Shaping a minibinder against the DNA mimic protein DMP19

The target was a DNA mimic protein DMP19 C-terminal domain-containing protein from Pseudomonadota, and the sequence used may represent just one domain of it.

Target sequence: MKGAGWTLDALSDEDQQLVALWRMEADINNGGFMQFQCNWGDPTCQLALRALQAMGAMQTHAILAGMRGLLDRLEDDPAIEELADLYDALSEDEQQALEAFEDAYFERPEDLARLGLLHFGAERL

Starting design, a 94-residue minibinder: GEIEEVIARFARLFARLAEEDDFEEAAEEAVEDLSPAEQAELIAAVILFEMMIQWLLSQLADGEDEEDEEDYQDLLDTVQDSYRFLRRILRRLR

Predicted starting complex, target first:
């Protein structure tokens, strides 16, 4: 599964952060945190965390970081190849924690479009 | 406020460029020759326009400021036109 045909390494750090935010929003809105992690992996998640911090979205940052922490136990698990595997690997308590993080994310504690435009958009003109 | 002015400046820049007959044709013909830096700017622009659309749609859905509704709709129409153009150009990158 390939993104826009770009290698992130070729982009500036700021553009890498912008792409990571785009991937985060598209996949979380479509299939939740697990879809985001399954499609793009930890490198994109770490870039998204940097982007959220850079634009001042610290509540959303804490939520994403909390979700990422649930996956520490599953790091490098070769049995996880697709989204269903990821959900199957989570315990009932971990699934409840994931749902709570998703609920918090969708409460939209920060206006990510506004913050993203102010941080990444104003400097490009 | 501030964000509306950022959106308006982007929309005016791309609308002015898109109104030039030579620009759209030249951009479509030149897209295959874009440098990696130029391709990155195109991708960044597409993402920023998506953020503009999302923000404007949220303002229209809230409905709290009816006096600004016409202005937000006008901005949204402009941003969507520019976005469709940029997405067409982006699809030709291969």
């Amino acid at each position: 599964m390939k993104g826009a045909g770009w290698t992130l390494d070729a982009l500036s750090d700021e553009d890498q952060q912008l792409v990571a935010l785009w991937r985060m929003e598209a996949d979380i809105n479509n299939g939740g945190f697990m879809q985001f992690q399954c499609n793009w992996g930890d490198p994109t998640c770490q870039l998204a965390l940097r982007a959220l911090q850079a634009m001042g979205a610290m509540q959303t940052h804490a939520i994403l970081a909390g979700m990422r922490g649930l996956l520490d136990r599953l790091e490098d698990d070769p049995a996880i190849e697709e989204l269903a595997d990821l959900y199957d690997a989570l315990s009932e308590d971990e699934q409840q924690a994931l749902e709570a993080f998703e609920d918090a994310y969708f409460e939209r504690p920060e206006d990510l479009a506004r913050l993203g435009l102010l941080h990444f958009g104003a400097e490009r003109l | 406020g501030e964000i509306e002015e950022v959106i308006a400046r982007f929309a005016r820049l791309f609308a002015r460029l898109a109104e030039e007959d030579d620009f759209e044709e030249a951009a479509e013909e030149a897209v295959e020759d874009l440098s990696p830096a130029e391709q990155a700017e195109l991708i960044a622009a597409v993402i920023l326009f998506e953020m503009m659309i999302q923000w404007l749609l949220s303002q229209l859905a809230d409905g709290e400021d009816e006096e600004d509704e016409e202005d937000y709709q006008d901005l949204l129409d402009t941003v969507q036109d520019s976005y469709r153009f940029l997405r067409r150009i982006l699809r030709r990158l291969r």

The site brought together the two ends of the target chain. It included Trp6 in an early loop, the helical residues Leu18, Val19 and Trp22, a helical stretch from Ala113 to Ala122, and the tail residues Arg124 and Leu125. The binder faced it with helices 1 and 3.

All structures and binding effects described here were computed, and none was tested by experiment. Each variant was built from the best design so far, the incumbent, and compared with it.

The first variant, I7V, shortened a helix 1 isoleucine that rested on the target's Leu117. The prediction was no real change in binding. Valine only grazed Leu117, which suggested that this contact could be loosened at little cost. The starting design remained the incumbent.

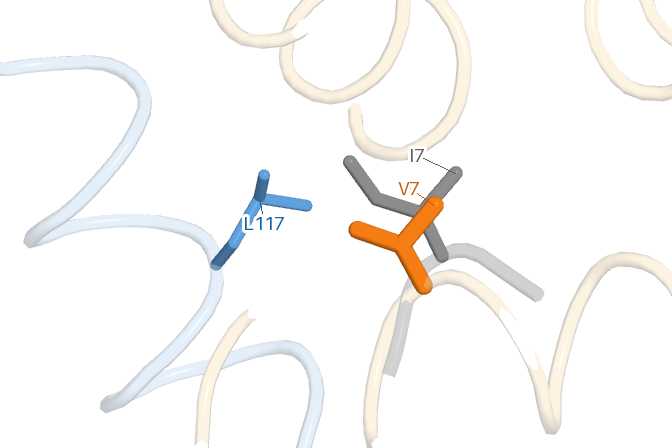
I7V beside the target's Leu117, with the old side chain in gray, the new one in orange and target residues in blue. These views use one predicted model apiece and draw its polar contacts as dashes; the text follows the consensus of the predictions, so the two can differ.

L13H replaced a helix 1 leucine that had no lasting contact with the target. The swap greatly strengthened predicted binding. Histidine lay against the target's Leu125, while the binder's Val6 gained contact with the target's Gly121, and its Phe10 with Arg124. The ring probably gave the tail a surface to rest on, helping helix 1 settle along the site. L13H was carried forward.

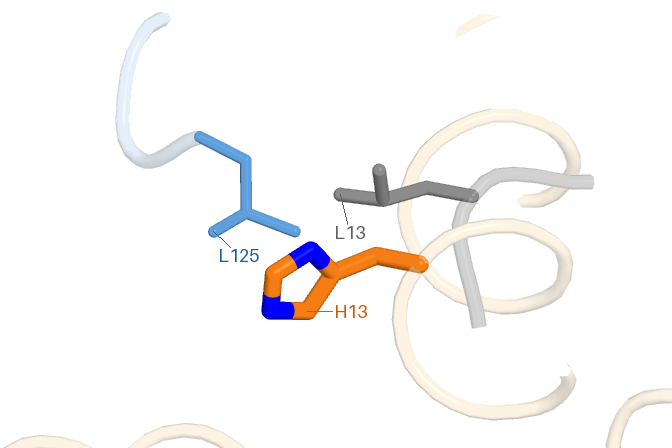
L13H with the target's Leu125.

M51I altered a helix 3 methionine that lay across the target's Ala113, Gly116 and Leu117. In the model, this variant fell far short of the incumbent, and no reliable bound arrangement emerged. Methionine is flexible and unbranched, whereas isoleucine is shorter and branches next to the backbone, so it may have been unable to follow the same surface.

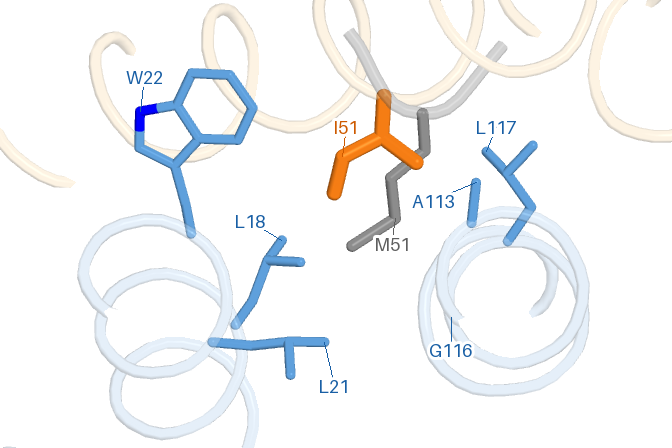
M51I among the target's Leu18, Leu21, Trp22, Ala113, Gly116 and Leu117.

L48W enlarged a helix 3 leucine that touched the target's Leu18, Phe120 and Gly121. The result was a much worse predicted binder, whose position on the target was uncertain. The space enclosed by those residues was probably too small for tryptophan's rigid double ring.

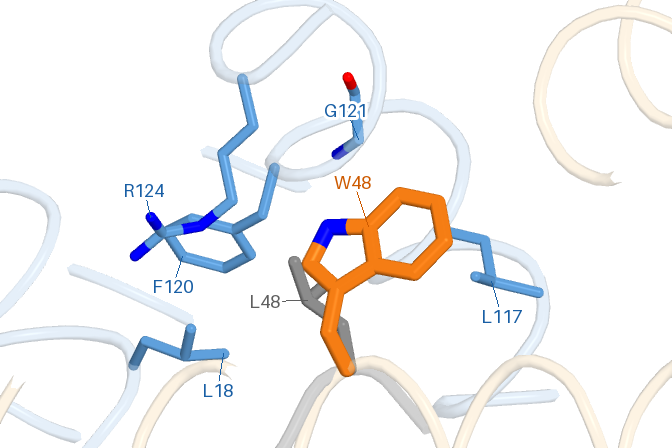
L48W with the target's Leu18, Leu117, Phe120, Gly121 and Arg124.

I3T put a smaller, polar residue in place of a helix 1 isoleucine that contacted the target's Arg114 and Leu118. The swap strengthened computed binding. Threonine kept only the Arg114 contact, but the binder's Ile7 and Leu48 both picked up contact with the target's Leu117. Less bulk here may have let the neighboring hydrophobic side chains seat more closely. I3T joined L13H in the incumbent.

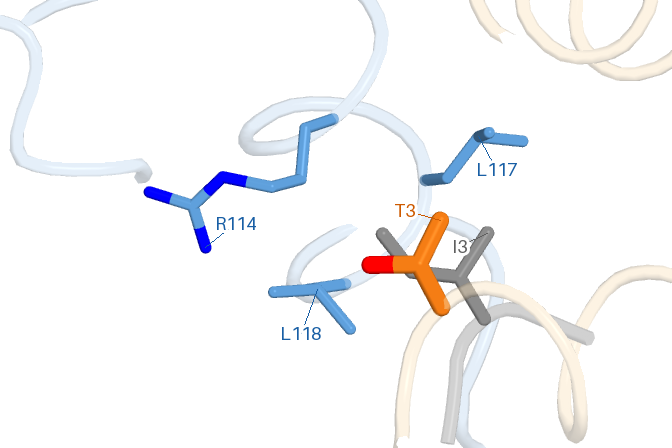
I3T near the target's Arg114, Leu117 and Leu118.

W55Y and S58L were made together in helix 3, where Trp55 leaned on the target's Arg114 and Ser58 made no consistent contact. The variant was predicted to underperform the incumbent by a wide margin. Tyrosine still met Arg114 and leucine brushed the target's Asp111, but the binder shifted. Its Val6 and Phe10 left the target's Gly121, while its Leu90 reached the target's Trp22. The smaller ring may have anchored helix 3 less well, although the two swaps could not be judged separately.

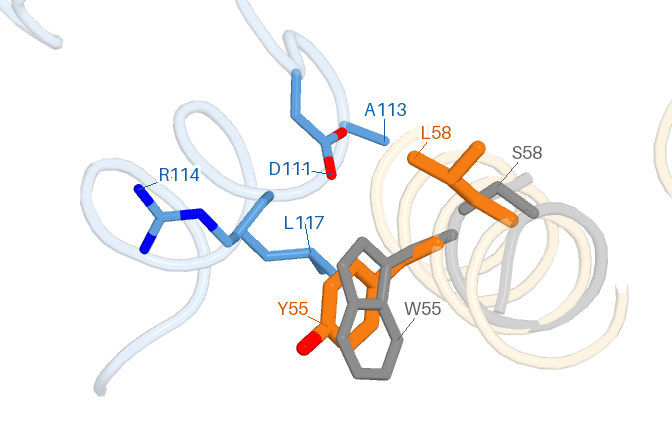
W55Y and S58L with the target's Asp111, Ala113, Arg114 and Leu117.

T3W and M52D changed the binder's Thr3, which touched the target's Arg114, and Met52, which touched Leu117. The pair gave a far worse binder in the calculation, with no dependable placement on the target. Tryptophan could have crowded the start of helix 1, and aspartate would have set a charge against a hydrophobic side chain. Either or both might have been responsible.

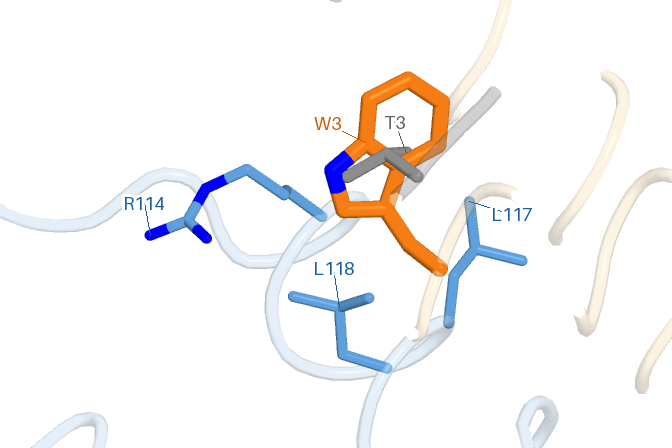
T3W, laid onto the incumbent's pose, near the target's Arg114, Leu117 and Leu118.

E2L replaced a helix 1 glutamate that rested against the target's Leu118. The swap sharply weakened predicted binding. Leucine still touched Leu118, and the only contact lost was between the binder's Leu48 and the target's Leu117, which hardly explained so large an effect. Glutamate near the start of a helix often stabilizes it, and that benefit may have been lost.

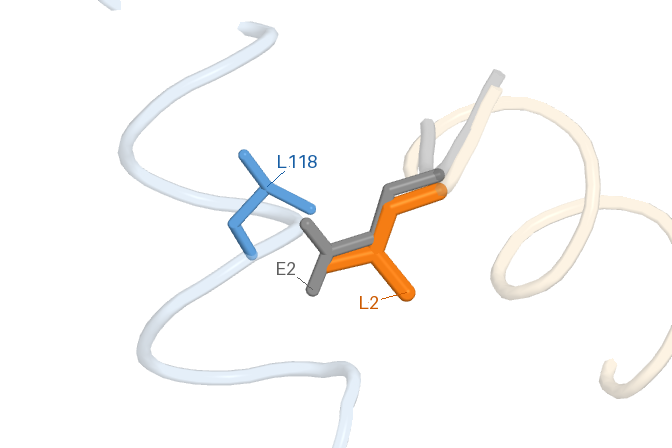
E2L beside the target's Leu118.

W55V, made alone, exchanged the binder's tryptophan lying on the target's Arg114 for a small, branched residue. This variant was expected to bind far less well than the incumbent. Valine touched Arg114 and also the target's Ala113, as the binder's Gln54 now touched Ala113 too. These added contacts apparently could not replace a broad aromatic face, which pairs favorably with arginine's flat, positively charged end.

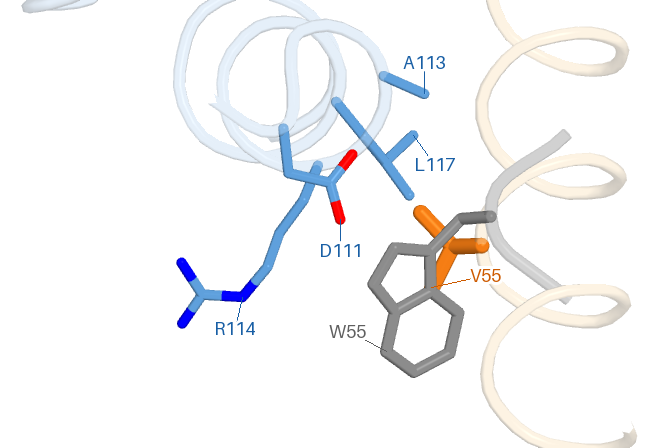
W55V with the target's Asp111, Ala113, Arg114 and Leu117.

I47R introduced a charge at a helix 3 isoleucine nestled against the target's Leu18, Val19 and Trp22. The model indicated a much worse binder and could not place it with confidence. Burying arginine in this hydrophobic patch would probably have stripped water from its charge without supplying an acidic partner.

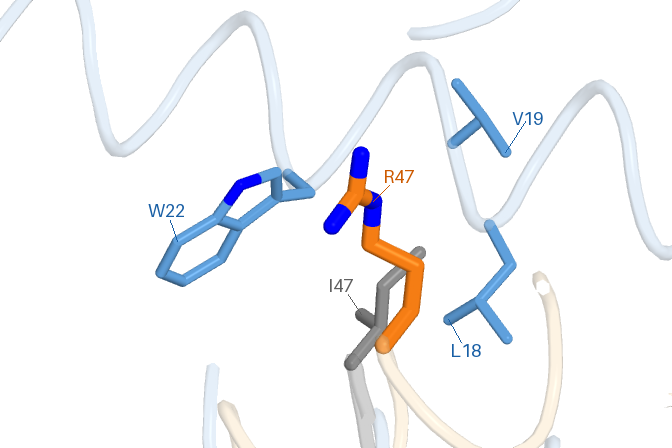
I47R facing the target's Leu18, Val19 and Trp22.

F10G removed a helix 1 ring that covered the target's Gly121, Arg124 and Leu125. The swap weakened modeled binding. Glycine scarcely reached Leu125, and the binder's His13 lost its contact there too. The binder's Leu48 and Met52 gained contacts with the target's tail, but these did not make up the loss. The ring had probably held the tail in place, and glycine may also have loosened the helix.

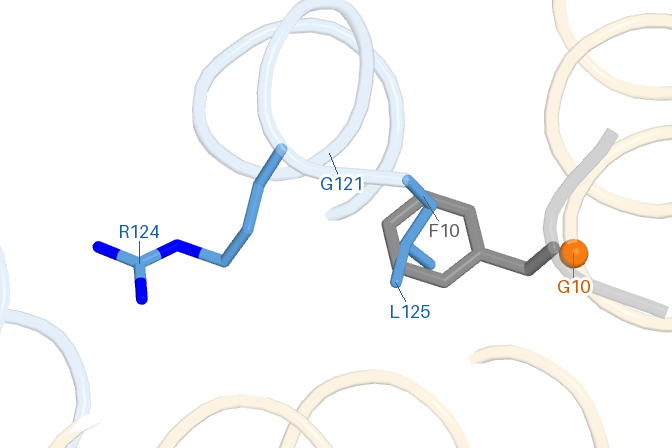
F10G with the target's Gly121, Arg124 and Leu125.

E41F replaced a helix 3 glutamate that formed a salt bridge with the target's Arg124. The variant was predicted to trail the incumbent by a large margin. Phenylalanine found no stable partner, the binder's Val6 lost the target's Gly121 and Ala122, and its His13 lost Leu125. The charge pair seemed to have secured the end of the target chain where helix 1 could reach it.

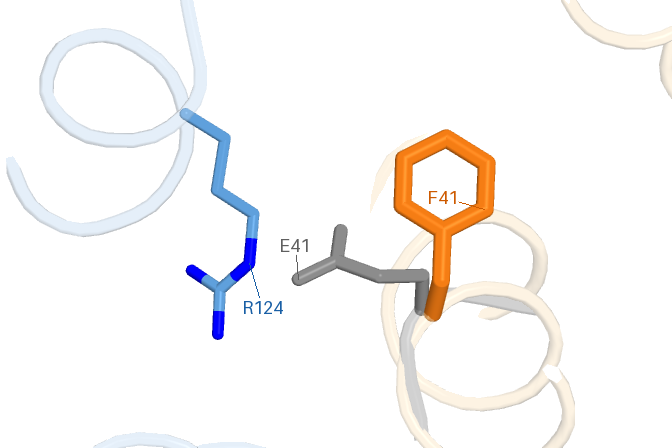
E41F beside the target's Arg124.

A44F added a ring at a helix 3 alanine that touched the target's Arg124. The outcome was a far worse predicted binder. Phenylalanine reached the target's Leu11, Asp15, Leu18 and Val19 as well as Arg124, yet the binder's Val6 lost the target's Ala122 and its Leu48 lost Leu117. The ring may have acted as a wedge, making contacts of its own while disturbing the fit elsewhere.

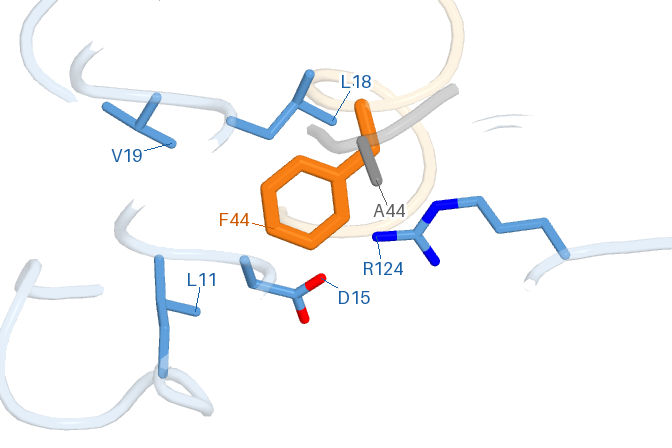
A44F among the target's Leu11, Asp15, Leu18, Val19 and Arg124.

W55N placed a short polar side chain where the binder's tryptophan met the target's Arg114. The swap greatly weakened computed binding. Asparagine only skimmed the target's Arg114 and Leu117. The binder's Val6 and Phe10 came away from the target's Gly121, and its Leu90 and Arg94 met Trp22. Together with the valine and tyrosine variants, this suggested that the position needed the full breadth of tryptophan's ring.

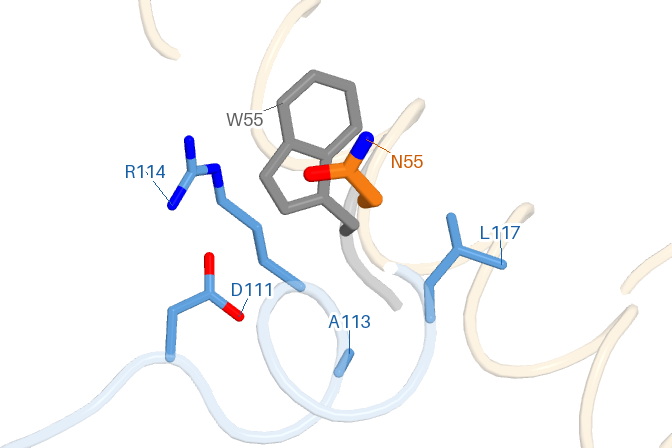
W55N with the target's Asp111, Ala113, Arg114 and Leu117.

I43R changed a helix 3 isoleucine that lay against the target's Trp6. In the model, the variant underperformed the incumbent badly. Arginine can stack on tryptophan, but here it held no lasting contact. The binder's Ala44 also lost the target's Arg124, and its Leu48 lost Leu117. A compact hydrophobic side chain appeared to suit Trp6 better than a long, charged one.

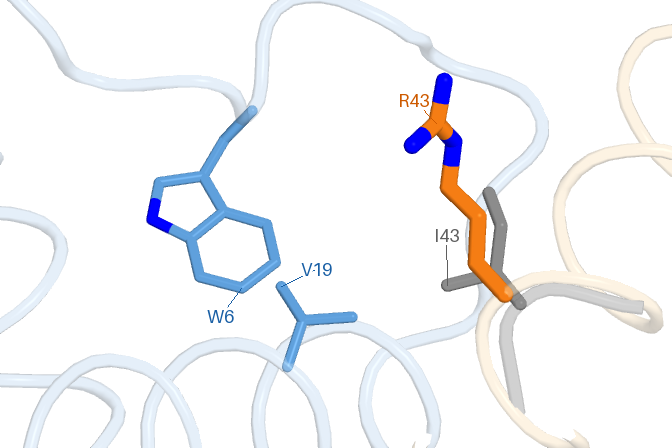
I43R near the target's Trp6 and Val19.

R9A and I47L were combined. The binder's Arg9 had hydrogen-bonded to the backbone of the target's Ala122 and touched Leu125, while Ile47 sat on Leu18, Val19 and Trp22. The prediction was a much worse binder. Leucine kept all three partners and alanine still touched Leu125, but the hydrogen bond disappeared, along with contacts from the binder's Val6 and His13. Those losses pointed toward R9A, although a poorer fit of leucine could not be excluded.

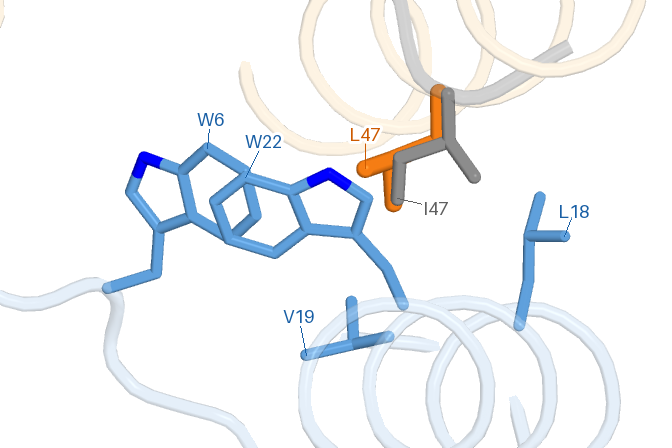
I47L with the target's Trp6, Leu18, Val19 and Trp22.

F10Y and R94Q were also paired. The binder's Phe10 covered the target's Gly121, Arg124 and Leu125, and its terminal Arg94 just brushed Gly3, Ala4 and Gly5. Together the swaps strengthened predicted binding. Tyrosine stayed against Gly121 and Leu125 and added a hydrogen bond to the Gly121 backbone, though the ring's contact with Arg124 and that of the binder's Val6 with Gly121 lapsed. Glutamine only grazed the start of the target chain. The new bond was a plausible cause, but neither swap was tried alone. Both were kept.

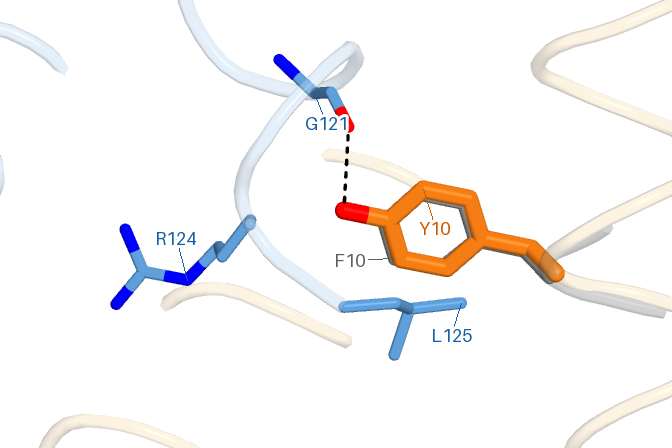
F10Y with the target's Gly121, Arg124 and Leu125.

The best design overall thus carried I3T, F10Y, L13H and R94Q. It was predicted to bind far better than the starting design, and its interface was modeled with confidence.

Final design: GETEEVIARYARHFARLAEEDDFEEAAEEAVEDLSPAEQAELIAAVILFEMMIQWLLSQLADGEDEEDEEDYQDLLDTVQDSYRFLRRILRRLQ

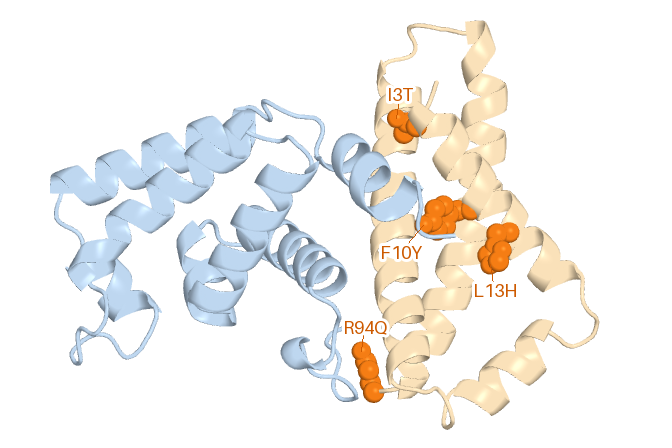
The final complex, with the target in pale blue, the binder in pale orange and side chains that differ from the start as orange spheres.

The predictions favored a closely fitted hydrophobic core on the binder's helix 3. Ile43 met the target's Trp6, Ile47 covered Leu18, Val19 and Trp22, Leu48 fitted among Leu18, Leu117, Phe120 and Gly121, and unbranched Met51 spanned Ala113, Gly116 and Leu117. At one end, position 55 favored tryptophan, which lay on the target's Arg114 and in the final model hydrogen-bonded to Asp111. At the other, the target's Arg124 was best met by an acidic residue at 41 and a small one at 44.

On the binder's helix 1, the models favored glutamate at 2, the small, polar threonine at 3, an aromatic ring at 10 and histidine at 13 against the target's Leu125. Arg9 and Tyr10 supplied hydrogen bonds to the target's backbone, although neither bond was tested in isolation, and position 7 tolerated valine. The changes to avoid, by these predictions, were large rings at 44 or 48, arginine at 43 or 47, branching near the backbone at 51, a smaller side chain at 55, loss of the ring at 10, and hydrophobic replacements for the glutamates at 2 and 41.